# Remodelling a minibinder against a fibronectin type-III domain

An arginine stood on a loop of the target, a fibronectin type-III domain-containing protein from Odoribacteraceae, in a site that also included a small hydrophobic patch and an acidic tail. An 89-residue minibinder lay across this surface, mainly through its first helix. All structures and outcomes here came from computational prediction, and none was measured at the bench.

Target sequence: MKKKCLLLICLGIWACEDIFEKDIRHKQVDVLAPPSGLETTRTTLTFVWNPLKGASDYRLIVVSPAFKWIESYLLDTVVETCRFTLDLPEGEYEWTVRGLNSAYESRDTISFFRVISPEEGGTEP

Starting binder: DNLPDFSALPDDAAYDVFAQHSYSVVLKARRAYNQKGLSAAERRRIYEDYMAEMEKLLQKAAEKGMSEAVRQPFRQGIEAFRKRAEAQQ

This is the structural model for those sequences.
């Protein structure tokens, strides 16, 4: 039971799916919320997306007002979950999420939204 | 259609997705409806588009198993909007 069994286990690890990541570069994360174009009076926003097959982590970036004209980075983080909650003041925002694994990252999914005053939006139900 | 697929989410996340989409639909419709200079036909189209989107979201919420207590405020909003639209015809 000596080194032959251990060698086969090591070879299996080197030859199996544990060292080959799926190529997710052509994929995009399916974003669920905030819907692009949202205007809301809520200042606590929850970002939600569906898992991307082949991703182990997600990079979430939130900027203001837009990626073309960044005045502020509100968030740039990596998470293992498919949701994140952030408090944001009134303003205009764009956000993106991409899937990650040890070898690849997916394309960005860019969405935009606004946090507006209660006077502008009225009371949300 | 571009409706969110929240069927696989935990209940709290599914509710958050449903609520955010519903608020977006309501606010867009309210703002479009309150624009100056709209004809009666344009106001009716805005209401009809709002109804169609909200009914689809409510159906997805029902399929996810969200309770009537969760869905009822949005149904009441639809009825209130319908009454307003009919009063202006």
């Amino acid at each position: 039971m000596k080194k032959k069994c251990l060698l086969l286990i090591c070879l299996g690890i080197w030859a199996c799916e544990d060292i080959f990541e799926k190529d997710i570069r052509h994929k995009q994360v399916d974003v669920l919320a905030p819907p692009s174009g949202l205007e809301t009076t809520r200042t606590t926003l929850t970002f939600v997306w569906n898992p991307l097959k082949g991703a182990s982590d997600y990079r979430l970036i939130v900027v203001s007002p837009a990626f073309k004209w960044i005045e502020s980075y509100l968030l740039d983080t990596v998470v293992e979950t498919c949701r994140f909650t952030l408090d944001l003041p009134e303003g205009e925002y764009e956000w993106t999420v991409r899937g990650l694994n040890s070898a690849y990252e997916s394309r960005d999914t860019i969405s935009f939204f606004r946090v507006i005053s209660p006077e502008e939006g009225g009371t949300e139900p | 259609d571009n409706l969110p697929d929240f069927s696989a989410l935990p209940d709290d996340a599914a509710y958050d997705v449903f609520a955010q989409h519903s608020y977006s639909v309501v606010l867009k419709a309210r703002r479009a409806y309150n624009q100056k200079g709209l004809s009666a036909a344009e106001r009716r189209r805005i209401y009809e588009d709002y109804m169609a989107e909200m009914e689809k979201l409510l159906q997805k919420a029902a399929e996810k198993g969200m309770s009537e207590a969760v869905r009822q405020p949005f149904r009441q909003g639809i009825e209130a909007f319908r009454k307003r639209a009919e009063a202006q015809q």

That arginine, target R42, met binder Y23. Binder L9 and V17 covered target L32 and V48, while binder Q20 and H21 hydrogen-bonded to the target backbone. Each mutant was made from the working design, meaning the best one so far.

## 1. H21K

Binder H21 hydrogen-bonded to the backbone of target L32 and rested against P35. With lysine there, predicted affinity fell. The mutant could not be placed reliably, perhaps because a flexible amine cannot combine bonding and packing as a compact ring does.

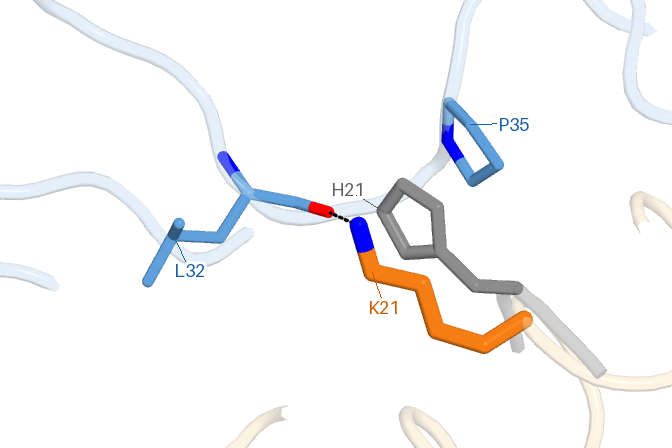
H21K beside target L32 and P35, with the old side chain gray, the new one orange and target residues blue. Each close-up shows one of several predicted models, with close polar atoms joined by dashes; only those that persist from model to model count as bonds in the text.

## 2. P10F, Q20R and K28R

Binder P10 grazed target R83, Q20 touched target A33 and bonded to the T46 backbone, and K28 had no steady partner. This mutant was expected to be a much weaker binder and had no dependable docking position. Losing the glutamine's bond was a plausible cause, although the replacements were not separated.

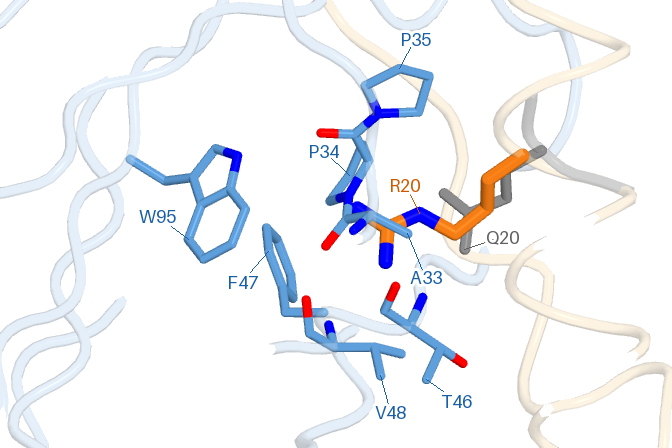
Q20R laid onto the earlier pose, near target A33, P34, P35 and T46.

## 3. L9Y

Binder L9, in the loop before the first helix, lay against target L32 and V48. Tyrosine was computed to be strongly unfavorable. No convincing complex emerged, suggesting that the longer, hydroxyl-tipped ring suited this aliphatic patch poorly. The starting sequence remained the working design.

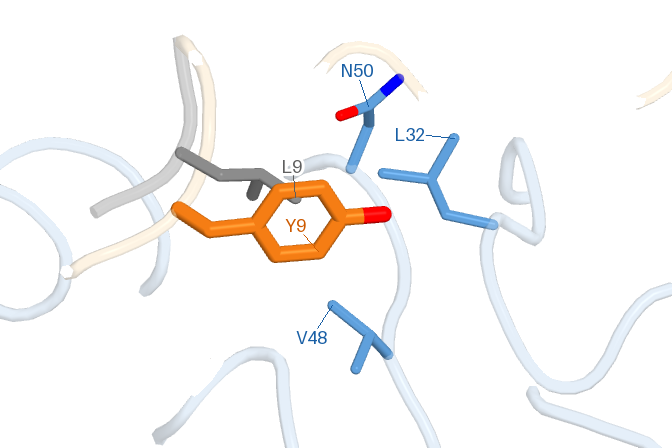
L9Y with target L32, V48 and N50.

## 4. A19D, Y23F and V26I

Binder Y23 leaned on target R42 and E124, whereas A19 and V26 made no lasting contact. Predicted affinity rose sharply, and all three replacements entered the working design.

D19 formed a salt bridge with target R42, F23 settled against T40 and R42, and I26 stayed out of contact. Binder L27 gained target T40 and T41, and binder R31 reached I116, though binder R30 lost its bond to the G121 backbone. Giving the target arginine both a countercharge and a nonpolar face probably helped, but no single replacement could be credited.

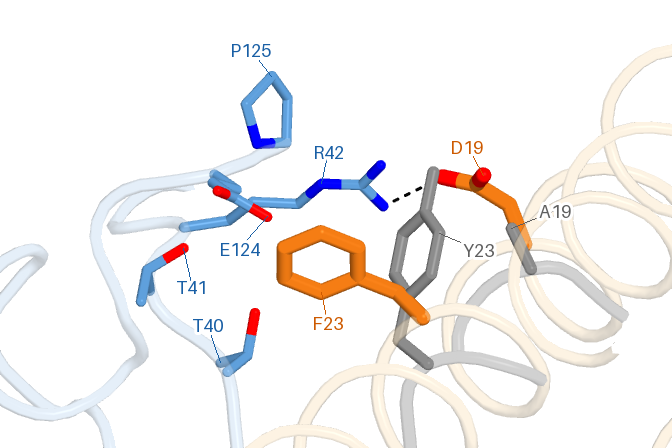
Y23F and A19D with target T40, T41, R42 and E124.

## 5. D16T

In the new working design, binder D16 hydrogen-bonded to target T46. The threonine mutant was inferior by the score. It still touched T46 but lacked the bond, so the carboxylate seemed to offer something that simple contact did not.

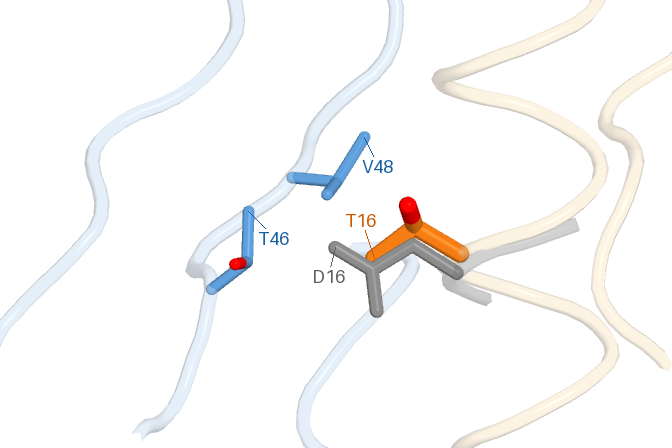
D16T with target T46 and V48.

## 6. D16R and R31D

These replacements reversed the charges of binder D16, the partner of target T46, and binder R31. The latter formed salt bridges with target E39 and E120, bonded to the E120 backbone and touched I116 and G121, with R114 nearby. Predicted affinity fell steeply, and the docking became uncertain. An aspartate facing two glutamates would probably be repelled, though the change at 16 may have contributed too.

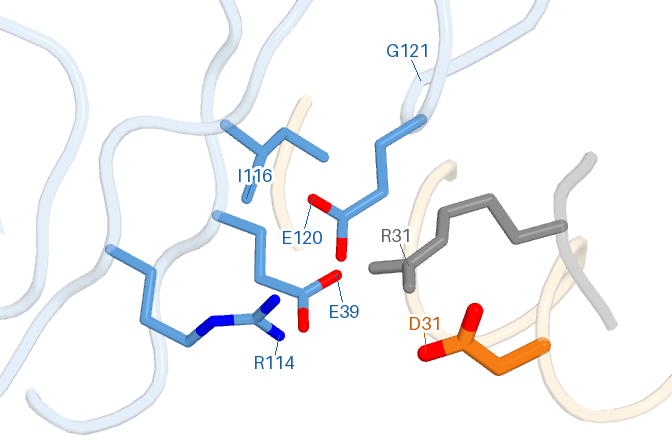
R31D laid onto the earlier pose, among target E39, R114, I116 and E120.

## 7. L9Y, Q20N and H21Y

Binder L9 covered target L32 and V48, while Q20 and H21 held the backbone at target T46 and L32. Replacing all three was computed to be highly unfavorable.

The binder shifted. Y9 kept the leucine's partners, but N20 moved to target L38, Y21 only brushed P35, and both backbone bonds disappeared. Binder V17 also left the hydrophobic patch, and D5 released target N50. The original polar pair may have helped hold the helix in register.

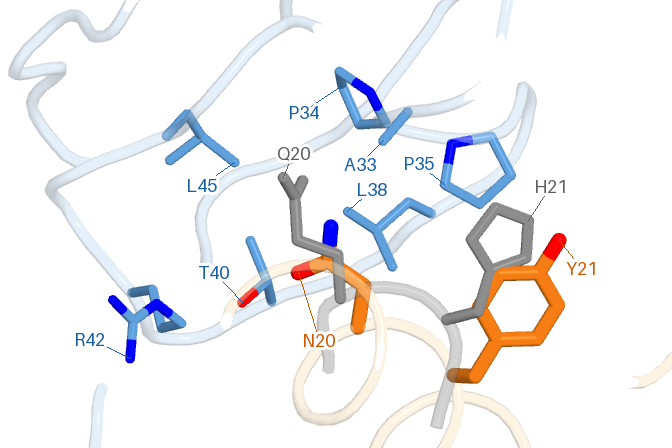
Q20N and H21Y with target A33, P35 and L38.

## 8. L9Y

The replacement of binder L9, still against target L32 and V48, was repeated alone in the current working design. Again the mutant was expected to be a far weaker binder, with no trustworthy placement. The added contacts around target R42 apparently could not offset a tyrosine here.

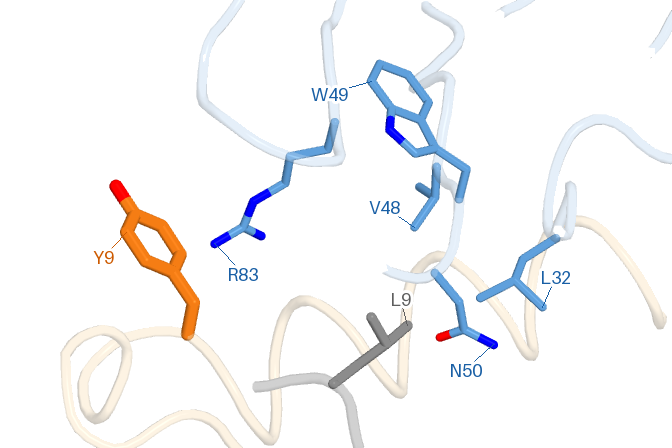
L9Y laid onto the earlier pose, near target L32, V48 and N50.

## 9. V25M

Binder V25 sat in the first helix without a steady target partner. Predicted affinity rose with methionine, which was carried forward. M25 made no lasting contact either, so the contacts did not explain the gain. An effect on the binder's own packing was one possibility.

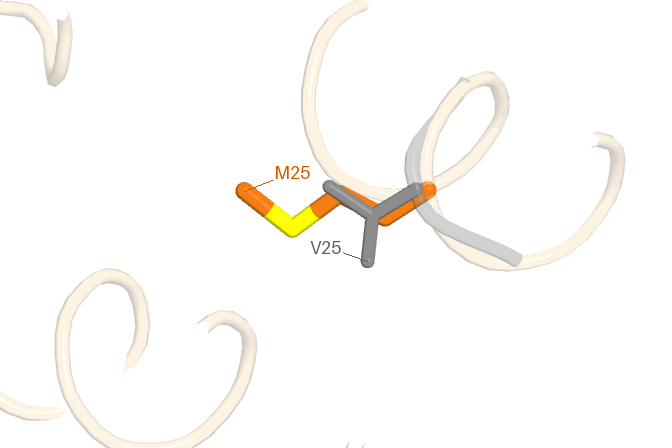
V25M, with no target residue close enough to draw.

## 10. M51I

Binder M51, in the second helix, did not engage the target. Isoleucine left predicted affinity essentially unchanged and was not kept. It too stayed off the interface, and a contact gained between binder A13 and target R83 brought no evident benefit.

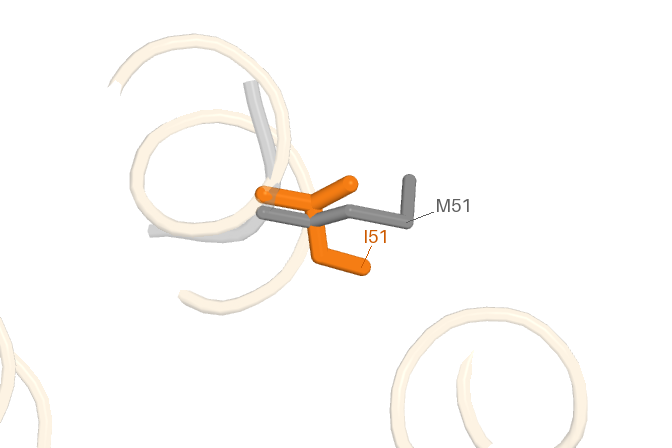
M51I, with no target residue within drawing range.

## 11. D11E and R31K

Binder D11 had no regular partner, while R31 now paired with target E39 and touched G121, close to R114. The double mutant was inferior by the score. Yet K31 kept those neighbors and added a salt bridge to target E120, binder A13 gained R83, and E11 stayed free. The contacts did not account for the loss, and neither replacement could be singled out.

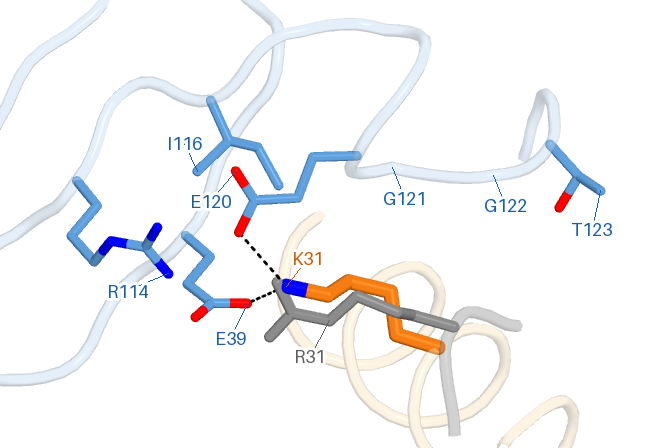
R31K with target E39, R114, E120 and G121.

## 12. F23L

The ring of binder F23 lay over target T40 and R42. With leucine, the design was expected to be a weaker binder. L23 touched target E124 instead, binder S24 lost its hold on L38 and the E39 backbone, and binder V17 lost A33, although D16 gained packing with target T46. Hydrophobicity alone seemed insufficient, and a flat ring probably fitted the arginine's loop better.

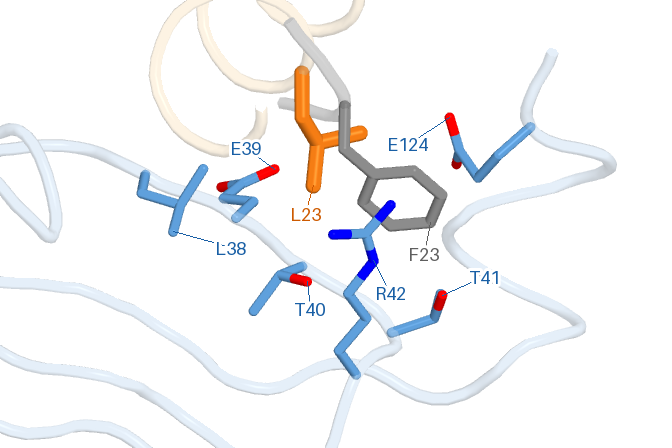
F23L with target T40, R42 and E124.

## 13. D5E, Q20R and R31A

Binder D5 made a backbone hydrogen bond with target N50, Q20 engaged target A33 and T46, and R31 paired with target E39. Predicted affinity fell a long way, and no well-defined complex remained. Alanine could not keep the salt bridge, and arginine may have been too long for position 20, but their separate costs were unknown.

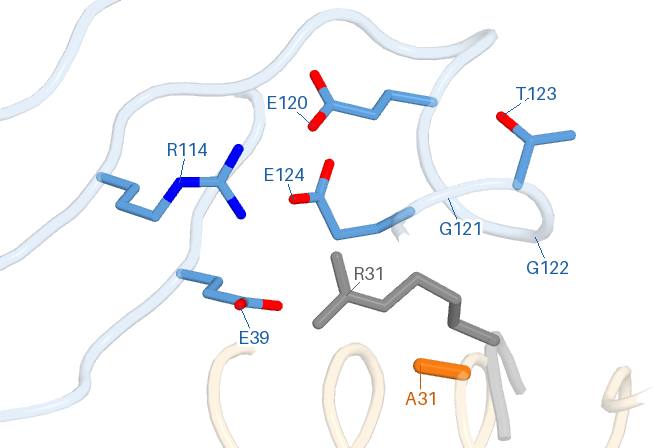
R31A laid onto the earlier pose, near target E39, E120 and G121.

## 14. D5N and D12Q

Two binder acids became amides: D5, with its backbone bond to target N50, and D12, the salt-bridge partner of target R83. The pair was computed to be favorable and joined the working design.

N5 had no steady contact, and Q12 only skimmed R83. Binder D16 took over that salt bridge while resting on target T46, and binder P4 reached L32. Binder L9 lost target V48, and S24 lost target L38 and E39. The gain may have come from this rearrangement, or from removing a negative charge near target D30.

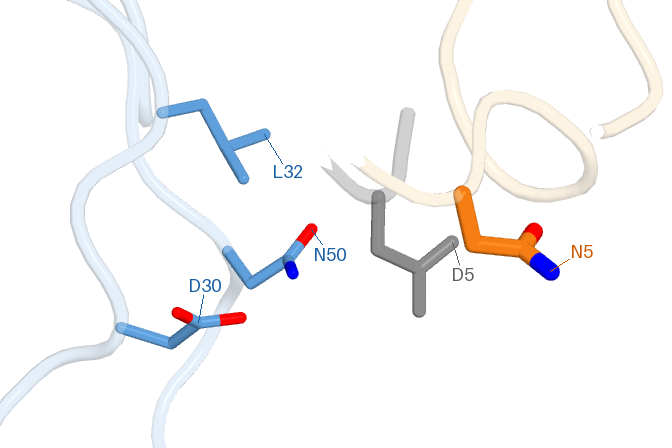
D5N with target D30, L32 and N50.

## 15. Q20R, R30L and N34Y

Binder Q20 touched target A33 and P34 and bonded to the T46 backbone. Binder R30 bonded to target T41 and ran along G122 to E124, forming a salt bridge with the last, while binder N34 bonded to T123. The mutant was far inferior by the score and could not be positioned with certainty. Losing polar links to the tail was a likely cost, though Q20R had also featured in earlier large drops.

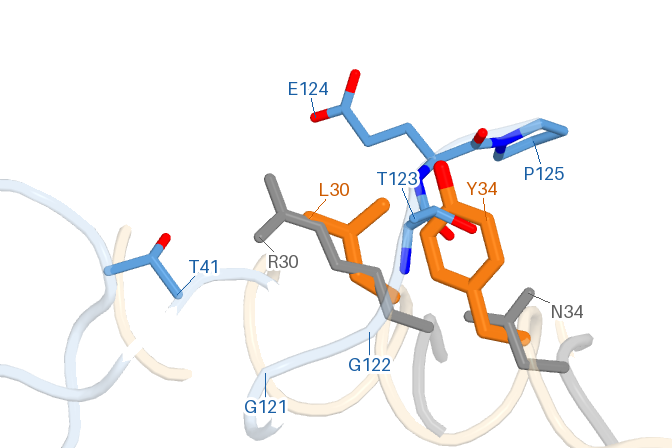
R30L and N34Y laid onto the earlier pose, near target T41, T123 and E124.

## 16. N5D

Binder N5, which had no steady partner, was returned to aspartate while Q12 stayed. Predicted affinity fell sharply. The backbone bond to target N50 returned, as did the binder's S24 contacts, but binder P4 lost L32, and V17 and Q20 both lost target A33.

This isolated position 5: alongside Q12, the neutral amide was strongly preferred. Repulsion from target D30, or a loop arrangement that covered the hydrophobic patch less well, could explain it.

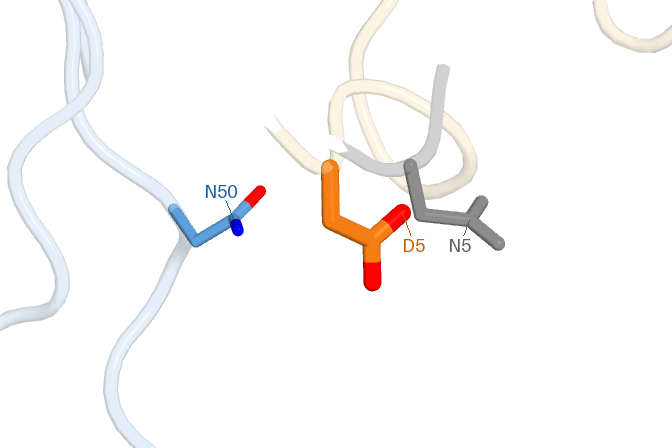
N5D with target N50.

## 17. Q12W, Q20Y and Y33I

Binder Q12 lightly met target R83, Q20 engaged target A33, P34 and T46, and Y33 rested on target P125. The combination was computed to be very unfavorable.

W12 lay against R83, and I33 retained P125. Y20 kept the T46 backbone bond and spread onto target P35, L38 and L45. However, binder D16 lost T46, V17 lost A33, and H21 lost its bond to L32. The larger rings may have gained surface at their neighbors' expense.

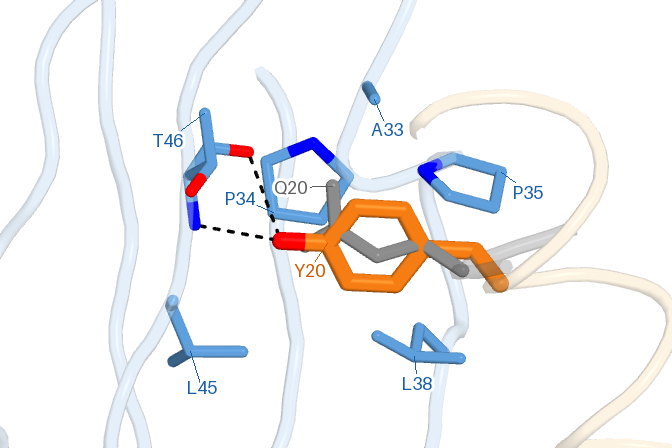
Q20Y with target A33, P34, P35, L38, L45 and T46.

## 18. D16K, F23R and N34E

Binder D16 engaged target T46 and R83, F23 covered target T40 and R42, and N34 bonded to target T123. The mutant was expected to be a much weaker binder, and its placement was unresolved. Each replacement plausibly brought like charges together: K16 near target R83, R23 near R42, and E34 near the acidic tail.

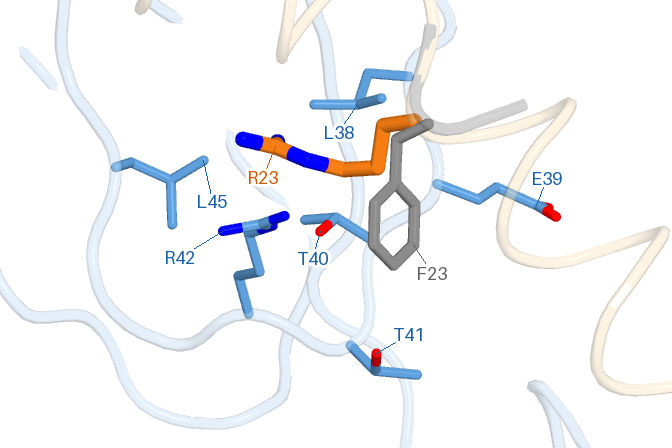
F23R laid onto the earlier pose, near target T40, T41 and R42.

## The final design and what the target wants

The best design was mutant 14, carrying D5N, D12Q, A19D, Y23F, V25M and V26I. Its predicted affinity was far above that of the start, and its interface was modelled with confidence.

Final binder: DNLPNFSALPDQAAYDVFDQHSFSMILKARRAYNQKGLSAAERRRIYEDYMAEMEKLLQKAAEKGMSEAVRQPFRQGIEAFRKRAEAQQ

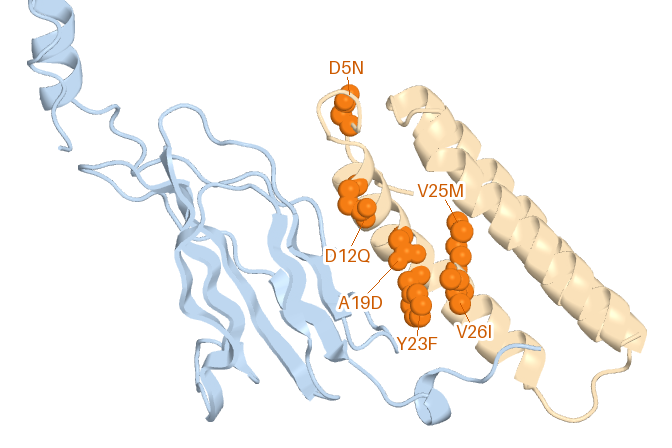
The final complex, with the target pale blue, the binder pale orange and side chains that differ from the start as orange spheres.

The predictions favored a helix that matched each part of the site in turn. Over target L32, A33 and V48, they favored modest nonpolar side chains, supplied by binder P4, L9 and V17. Beside these, binder Q20 and H21 bonded to the target backbone. Aspartates at binder 16 and 19 answered target R83 and R42, and phenylalanine at 23 covered T40 and R42.

Farther along, the preferred design met target E39 and E124 with binder R31, R30 and R84. Binder N34 bonded to target T123, and binder Y33, F81 and Q88 gathered around P125, although none of these positions was tested alone. Asparagine at 5 and methionine at 25 were favored despite lacking steady target contact.

Single replacements argued against tyrosine at binder 9, threonine at 16, lysine at 21, leucine at 23 and a return to aspartate at 5. Combined replacements argued, less specifically, against changing Q20, stripping the polar groups from 30 and 34, or placing positive charge near the target's arginines and negative charge near its acidic tail.